The starting design was a 63-residue minibinder against a DUF1642 domain-containing protein from Pseudomonadota. Every structure and binding outcome described here was computed, not measured.

Target sequence: MMDKNKIVDQISFINDKKPTENIIFNFHTWVEIIKAIMVKYANKSEDEAESLMFSSPLVKNALDGYMAIVVRCHELEYHWAMELAYGEQYWQKGISSQEPDDYLMWDEKYRKDHNLAEESFVFSD

Starting binder sequence: RRRRGGRFMTEEEIDRYAEENPENDDAIAEAENVLISQGDLEEGRRFVDRLRRLVEQFRREAQ

Predicted structure:
């Protein structure tokens, strides 16, 4: 069960195999961006997007450990949003896996406009 | 590292993930999700097959 008090930015995950490496996970930012993508690009209401987010293992297990962060950082928030909205392998169902042409500019502006972190994942090495 | 989705999970990351999560079906599905979209369809299938083989191996070793 996800405790909503744990949905915060600046959570550090150290790589136990190489302890000089870590990932800062801006979890609140990541959740908000994924919801916003579902609203903007996948025809979901804010309530539907929130329900999809918090009923999903994607969010429930996001803080399980360093490797949970590694998996999540290998895809854009767009991918996770489309998967939540349309299901696994959504590209086989007619929903493009290529982010829209305006996505990167929208994403950057959205983060600024809503005081979200510039990046969902910050890597240290 | 910059925020750029779509960077491939490495074989080292796949192997470690399988070792750490062999009985966690949700975690395995999350990694397969990432792997099936890496490269073309054949490459994606090979990555998923690697993960599944290692998961099954680690499940047997845990008995």
């Amino acid at each position: 069960m996800m405790d909503k008090n744990k949905i915060v930015d600046q959570i550090s995950f150290i790589n136990d195999k190489k302890p000089t490496e870590n990932i800062i996970f801006n979890f609140h930012t990541w959740v908000e961006i994924i919801k916003a993508i579902m609203v903007k690009y996948a025809n979901k209401s804010e309530d539907e997007a929130e329900s999809l987010m918090f009923s999903s293992p994607l969010v429930k297990n996001a803080l399980d450990g360093y490797m949970a962060i590694v998996v999540r950082c290998h895809e854009l928030e767009y991918h996770w949003a489309m998967e939540l909205a349309y299901g696994e392998q959504y590209w086989q169902k007619g929903i493009s896996s290529q982010e829209p042409d305006d996505y990167l500019m929208w994403d950057e502006k959205y983060r600024k406009d809503h005081n979200l972190a510039e990046e969902s994942f910050v890597f240290s090495d | 590292r910059r925020r750029r989705g779509g960077r491939f999970m490495t074989e080292e990351e796949i192997d470690r993930y399988a070792e750490e999560n062999p009985e966690n079906d949700d975690a395995i599905a999350e990694a397969e999700n990432v792997l099936i979209s890496q490269g073309d369809l054949e490459e994606g299938r090979r990555f998923v097959d690697r993960l599944r083989r290692l998961v099954e191996q680690f499940r047997r070793e845990a008995q």

The binder lay against the target through a loop and two helices. Its loop residue Met9 and first-helix residues Glu13 and Tyr17 covered a patch formed by target Met67, Val70, Val71 and His74. Along the binder's second helix, Val34 rested against target Val71, Glu75 and Trp80, amid several polar contacts. This design served as the initial baseline, the best design so far against which each new one was compared.

Substituting binder glutamate 30 to isoleucine was predicted to stabilize the complex greatly. This second-helix position exchanged a salt bridge to target Arg72 for packing against target Pro57, suggesting that nonpolar contact was worth more here than the charge pair. Binder Ile36, Ser37 and Gln38 also gained contacts, and the design became the baseline.

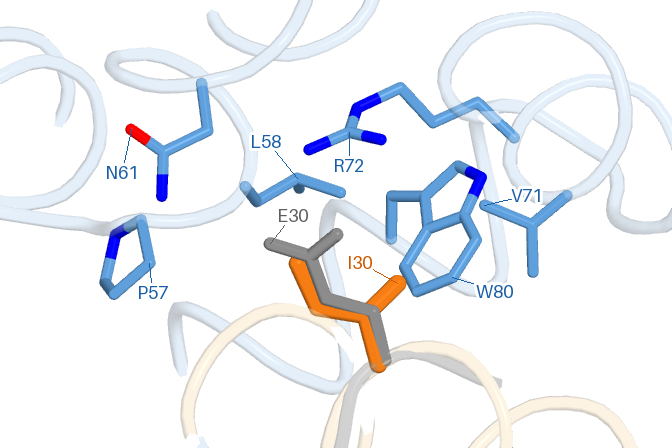
Binder glutamate 30 (gray) to isoleucine (orange), with target residues including Pro57, Leu58 and Arg72 in blue. Here and below, any dashes link polar atoms that lie close in one sampled model; the text goes by what most predictions agree on, which may be fewer bonds.

Together, binder phenylalanine 8 to leucine and isoleucine 30 to histidine were predicted to be strongly deleterious. No reliable pose was obtained. Loop residue Phe8 had only grazed target His74, so a polar ring beside target Pro57 was the likelier cause, although the substitutions were not separated.

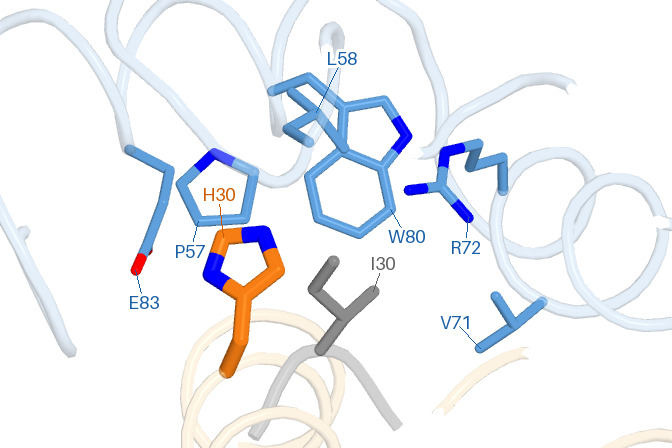
Binder isoleucine 30 to histidine, overlaid on the baseline pose near target Pro57, Leu58 and Trp80.

Changing binder arginine 1 to leucine was predicted to be neutral. The terminal residue left target Leu104 for packing and a backbone hydrogen bond with target Phe123, apparently an even exchange. The baseline kept its arginine.

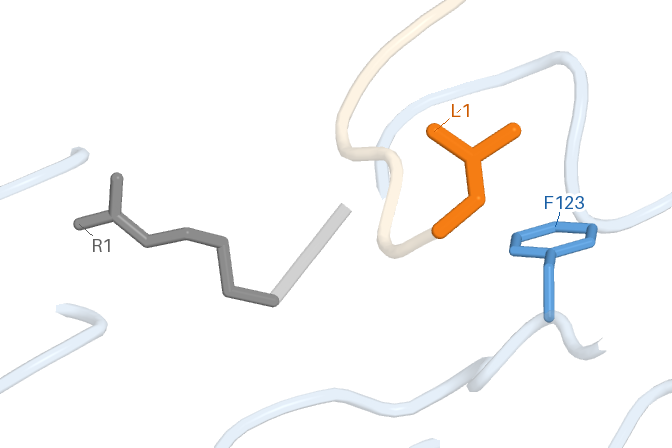
Binder arginine 1 to leucine beside target Phe123, with the old binder overlaid on the new pose.

Binder isoleucine 36 to leucine, in the second helix, was predicted to be beneficial. Isoleucine had touched target Gln89 and Trp91, whereas leucine touched only Trp91. The contacts did not explain the gain, but leucine's greater helix propensity may have contributed. The substitution was carried forward.

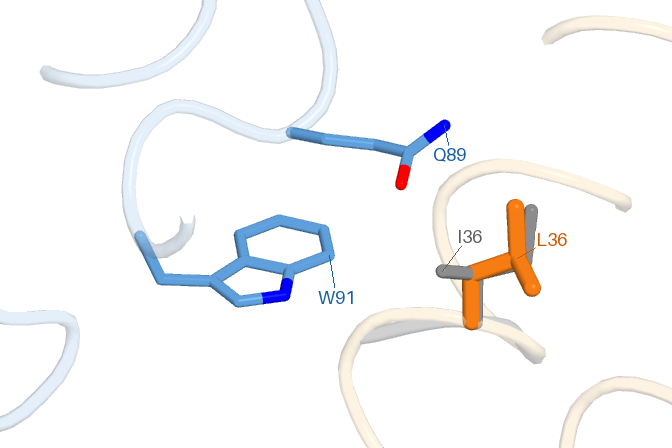
Binder isoleucine 36 to leucine, with target Gln89 and Trp91.

In the binder's loop, methionine 9 to leucine was predicted to destabilize the complex. Both side chains lay against target Val71 and His74, but binder Gly6 lost its backbone hydrogen bond to target His74, and binder Ile30 lost contact with target Val71. Leucine's shape may have suited the patch less well, and methionine was retained.

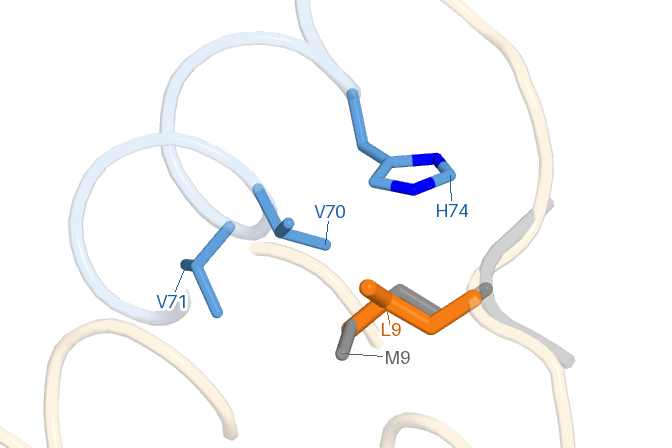
Binder methionine 9 to leucine, with target Val70, Val71 and His74.

A design combining binder isoleucine 30 to arginine with serine 37 to alanine was predicted to destabilize the complex severely. Position 30 left target Pro57 and Val71 for contact with Leu58 and a salt bridge to Glu83. Binder Ala37 touched target His79 and Trp91 but lacked the hydroxyl that had bonded to Glu75. The pose shifted, and binder Gly6, Arg7 and Glu13 lost their hydrogen bonds to target His74. Either substitution could have been responsible, and neither was kept.

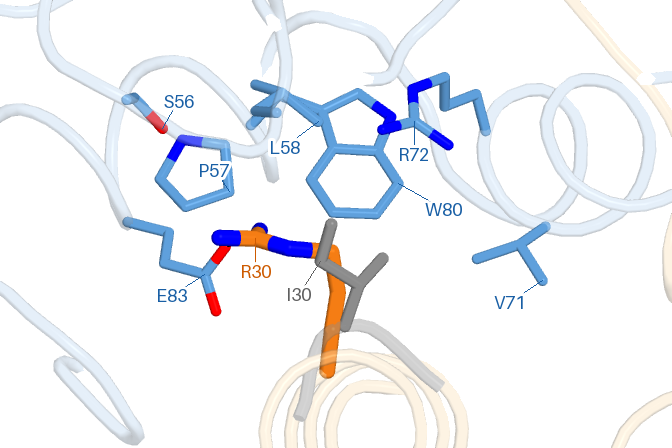
Binder isoleucine 30 to arginine, near target Pro57, Leu58 and Glu83.

Pairing binder arginine 4 to tyrosine with serine 37 to phenylalanine was predicted to be highly deleterious, and the binder could not be placed with confidence. Its Arg4 had made no consistent contact, while Ser37 had bonded to target Glu75 beside Trp91. A phenyl ring would remove that bond and might crowd the site, though its effect was not isolated.

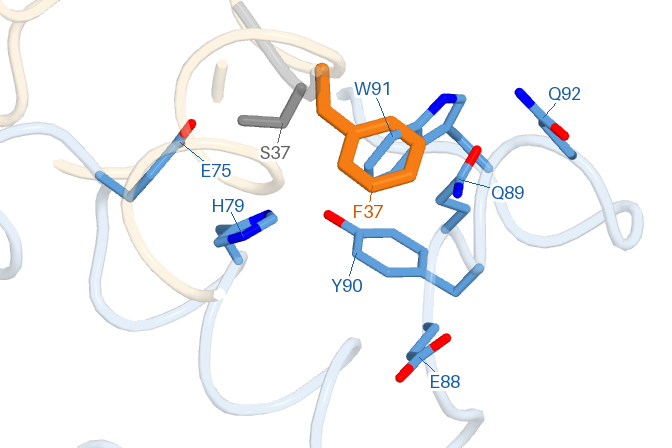
Binder serine 37 to phenylalanine, overlaid on the baseline pose near target Glu75, His79 and Trp91.

Binder asparagine 33 to arginine was predicted to destabilize the complex markedly. The second-helix asparagine had hydrogen-bonded to target His79 and Glu83. Arginine still touched Glu83 but replaced those bonds with a salt bridge to target Glu88, while binder Gly6 and Gln38 lost their bonds to target His74. The compact amide, which probably fitted better, was retained.

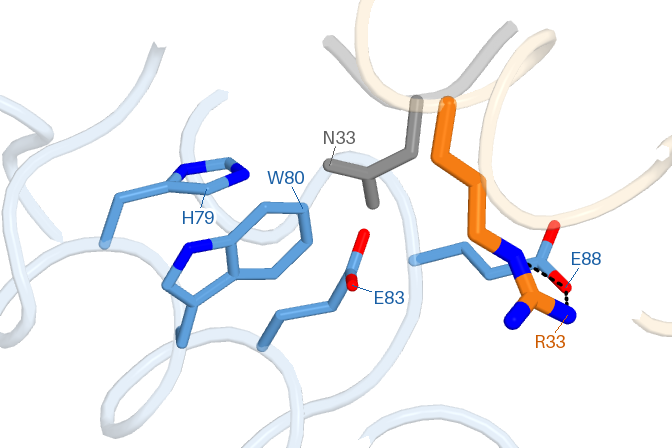
Binder asparagine 33 to arginine, with target His79, Trp80, Glu83 and Glu88.

Lengthening binder aspartate 26 to glutamate was predicted to leave stability essentially unchanged. This second-helix residue stayed against target Pro57 and added a hydrogen bond to target Asn61, which perhaps only replaced a bond to water. The baseline kept aspartate.

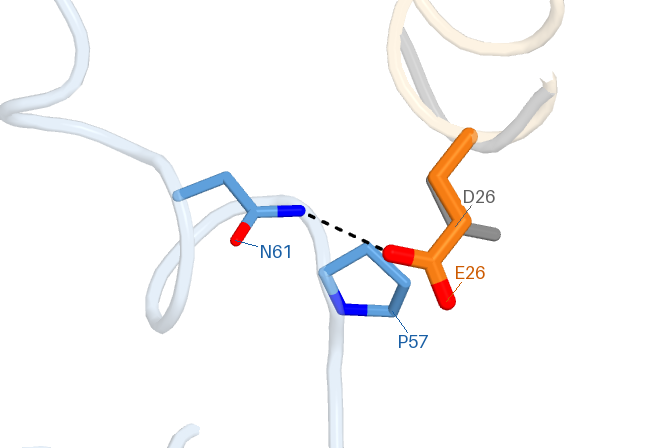
Binder aspartate 26 to glutamate, with target Pro57 and Asn61.

The combination of binder isoleucine 30 to valine and valine 34 to alanine was predicted to be severely deleterious and yielded no dependable pose. In the baseline, these residues on successive helical turns together covered target Pro57, Val71, Glu75 and Trp80. Shortening both plausibly removed too much nonpolar packing, but their separate shares were unknown.

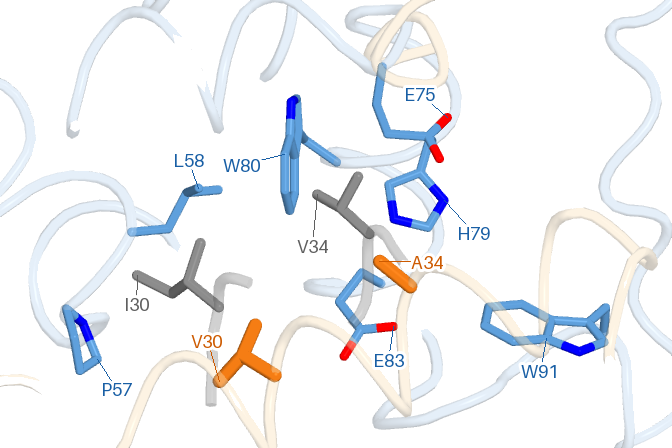
Binder isoleucine 30 to valine and valine 34 to alanine, overlaid on the baseline pose near target Pro57, Glu75 and Trp80.

In the binder's first helix, glutamate 13 to glutamine was predicted to destabilize the complex greatly, leaving the pose uncertain. Glutamate had rested on target Val70 and hydrogen-bonded to target His74. Because glutamine is nearly the same size, the result pointed to a need for the carboxylate, which is charged and a stronger hydrogen-bond acceptor.

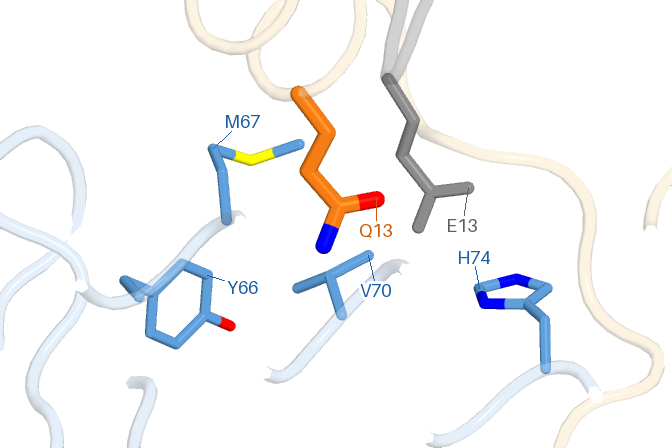
Binder glutamate 13 to glutamine, with target Tyr66, Met67, Val70 and His74.

Binder arginine 7 to aspartate, made with aspartate 26 to proline, was predicted to be strongly deleterious. No trustworthy pose remained. Binder Arg7 had bonded through its backbone to target His74, and binder Asp26 had touched target Pro57. The new aspartate might have been repelled by target Glu75 and Glu77, or proline might have distorted the second helix.

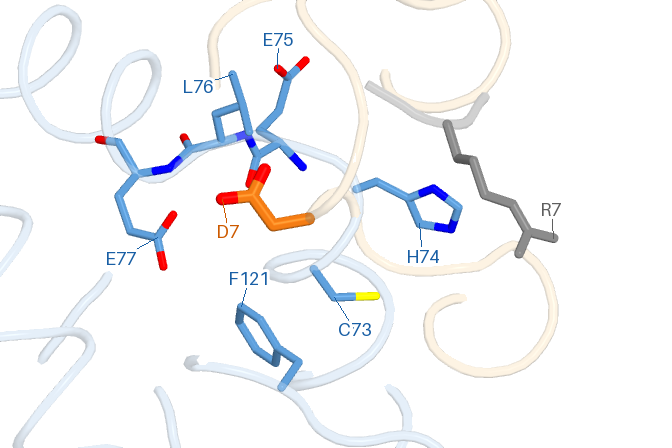
Binder arginine 7 to aspartate, overlaid on the baseline pose near target His74, Glu75 and Glu77.

Substituting binder methionine 9 to isoleucine was predicted to be neutral and was not carried forward. Packing against target Val71 and His74 persisted. Binder Gly6 and Ile30 lost the same contacts as in the Leu9 design, so those losses alone could not explain leucine's penalty. Here binder Val34 also left target Val71, but new contacts from binder Arg7 and Glu13 to target His74, and from binder Tyr17 to target Ala68, may have compensated.

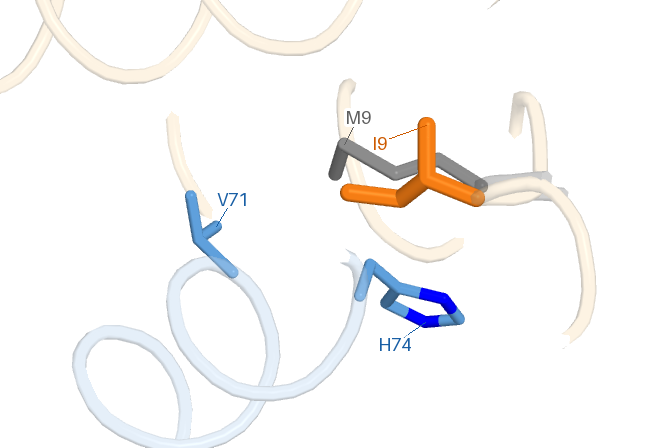
Binder methionine 9 to isoleucine, with target Val71 and His74.

At the same position, methionine 9 to glutamine was predicted to destabilize the complex severely, and the binder had no well-defined placement. Glutamine approaches methionine in length but is polar, which suggested that the surface of target Val71 and His74 needed a nonpolar partner.

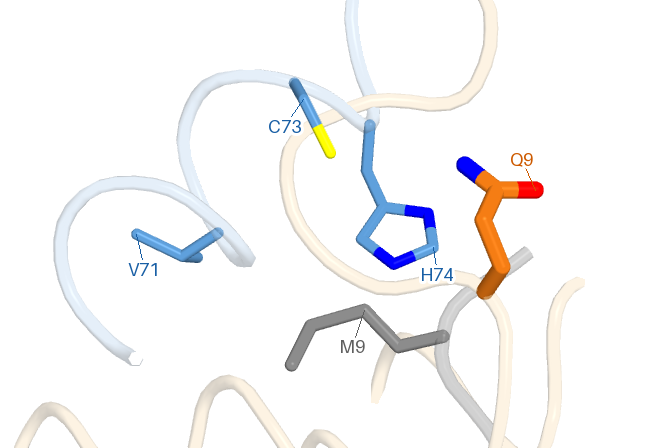
Binder methionine 9 to glutamine, overlaid on the baseline pose near target Val71, Cys73 and His74.

Binder phenylalanine 8 to alanine and tyrosine 17 to phenylalanine were jointly predicted to be beneficial. Position 8 still only brushed target His74, and the ring at position 17 stayed on target Met67 and Val71. Elsewhere, binder Arg16, Ile30 and Ala31 gained contacts with target Tyr66, Trp80 and Val71, respectively, while binder Ile30 and Val34 left Val71 and binder Gly6 lost its backbone bond. This design alone could not apportion the gain, and both substitutions entered the baseline.

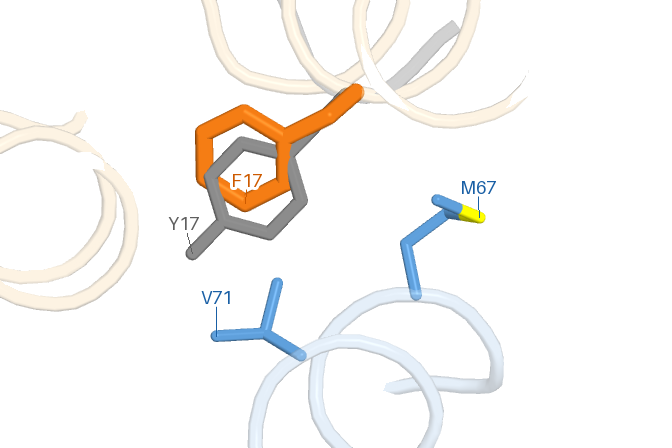
Binder tyrosine 17 to phenylalanine, with target Met67 and Val71.

Combining binder arginine 2 to lysine with glutamate 20 to leucine was predicted to be highly deleterious. Neither residue at position 2 engaged the target consistently. Position 20, in the first helix, went from grazing target Lys17 and Met67 to grazing only Met67, and binder Arg16 and Ala31 lost their newly gained contacts. Removing a negative charge near target Lys17 may have mattered. Neither substitution was kept.

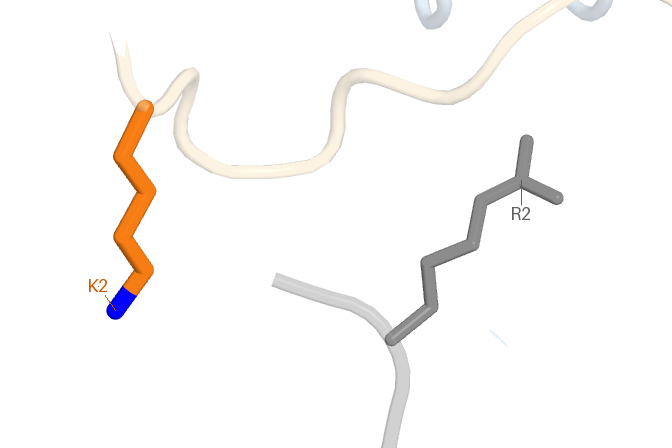
Binder arginine 2 to lysine, with the old binder overlaid on the new pose and no target residue near enough to draw.

Reverting binder phenylalanine 17 to tyrosine was predicted to be neutral. Either ring lay on target Met67 and Val71, and Val71 regained binder Ile30 and Val34 while losing Ala31. The hydroxyl thus seemed unimportant, implying that the earlier joint gain owed more to binder Ala8. The baseline kept phenylalanine.

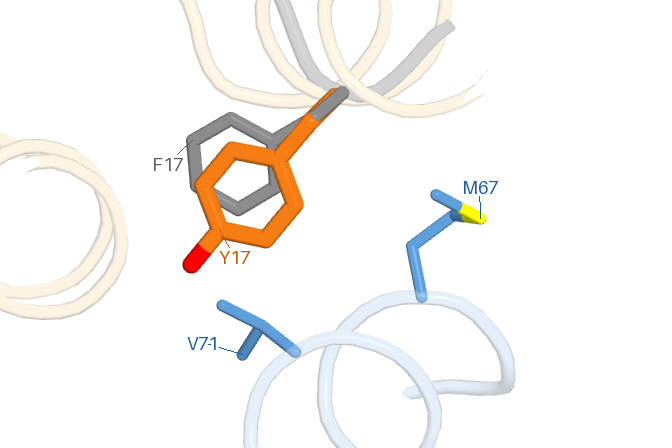
Binder phenylalanine 17 to tyrosine, with target Met67 and Val71.

Binder glutamate 20 to glutamine was predicted to destabilize the complex and was not adopted. Like leucine, glutamine kept a marginal contact with target Met67 but none with target Lys17. Such faint contacts explained little, although both designs were consistent with a useful electrostatic attraction to that lysine.

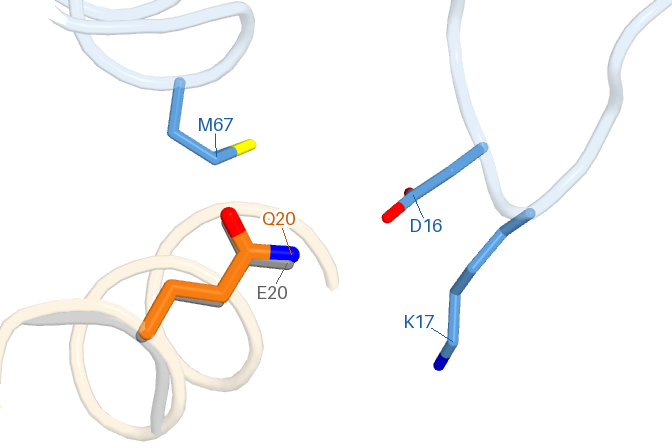
Binder glutamate 20 to glutamine, with target Asp16, Lys17 and Met67.

Changing binder aspartate 26 to leucine was predicted to be strongly deleterious, with no reliable pose. Aspartate's packing against target Pro57 did not account for this sensitivity. Since glutamate had been tolerated, the position appeared to favor an acidic, or at least polar, side chain.

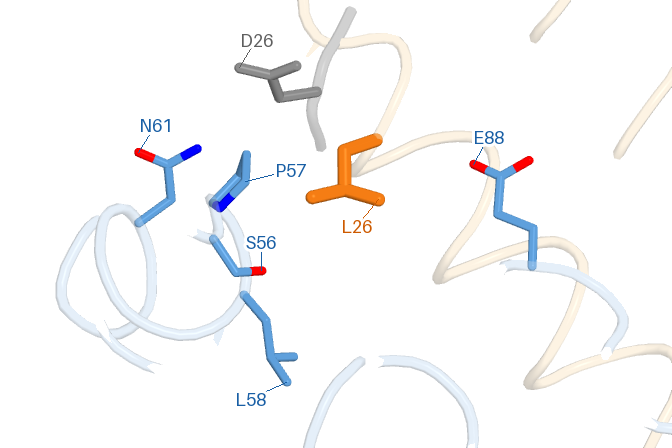
Binder aspartate 26 to leucine, overlaid on the baseline pose near target Pro57, Leu58 and Asn61.

The best design overall carried phenylalanine 8 to alanine, tyrosine 17 to phenylalanine, glutamate 30 to isoleucine and isoleucine 36 to leucine. Its interface was modelled with confidence, and it was predicted to form a far more stable complex than the starting design.

Final binder sequence: RRRRGGRAMTEEEIDRFAEENPENDDAIAIAENVLLSQGDLEEGRRFVDRLRRLVEQFRREAQ

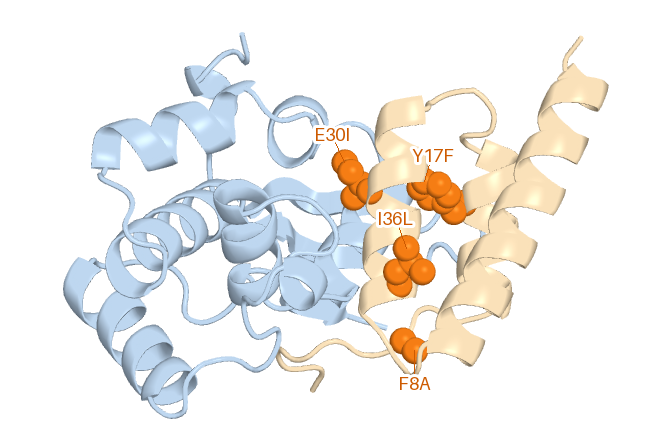
The final complex, with the target pale blue, the binder pale orange and side chains that differ from the start as orange spheres.

Against this target, the predictions favored nonpolar packing supported by specific polar contacts. Binder Ile30 and Val34 covered target Pro57, Leu58 and Trp80, while methionine or isoleucine at binder position 9 and either aromatic ring at 17 covered target Met67, Val71 and His74. The preferred polar residues were binder Glu13 for target His74, binder Asn33 for target Glu83 and, less certainly, binder Ser37 for target Glu75. The predictions also favored acidic side chains at binder positions 20 and 26, leucine at 36 and probably alanine at 8. They disfavored leucine or glutamine at 9, loss of the charge at 13, 20 or 26, glutamate at 30 and arginine at 33. On the evidence of paired substitutions only, they also argued against histidine or arginine at 30, shortening 30 and 34 together, and replacing the serine at 37.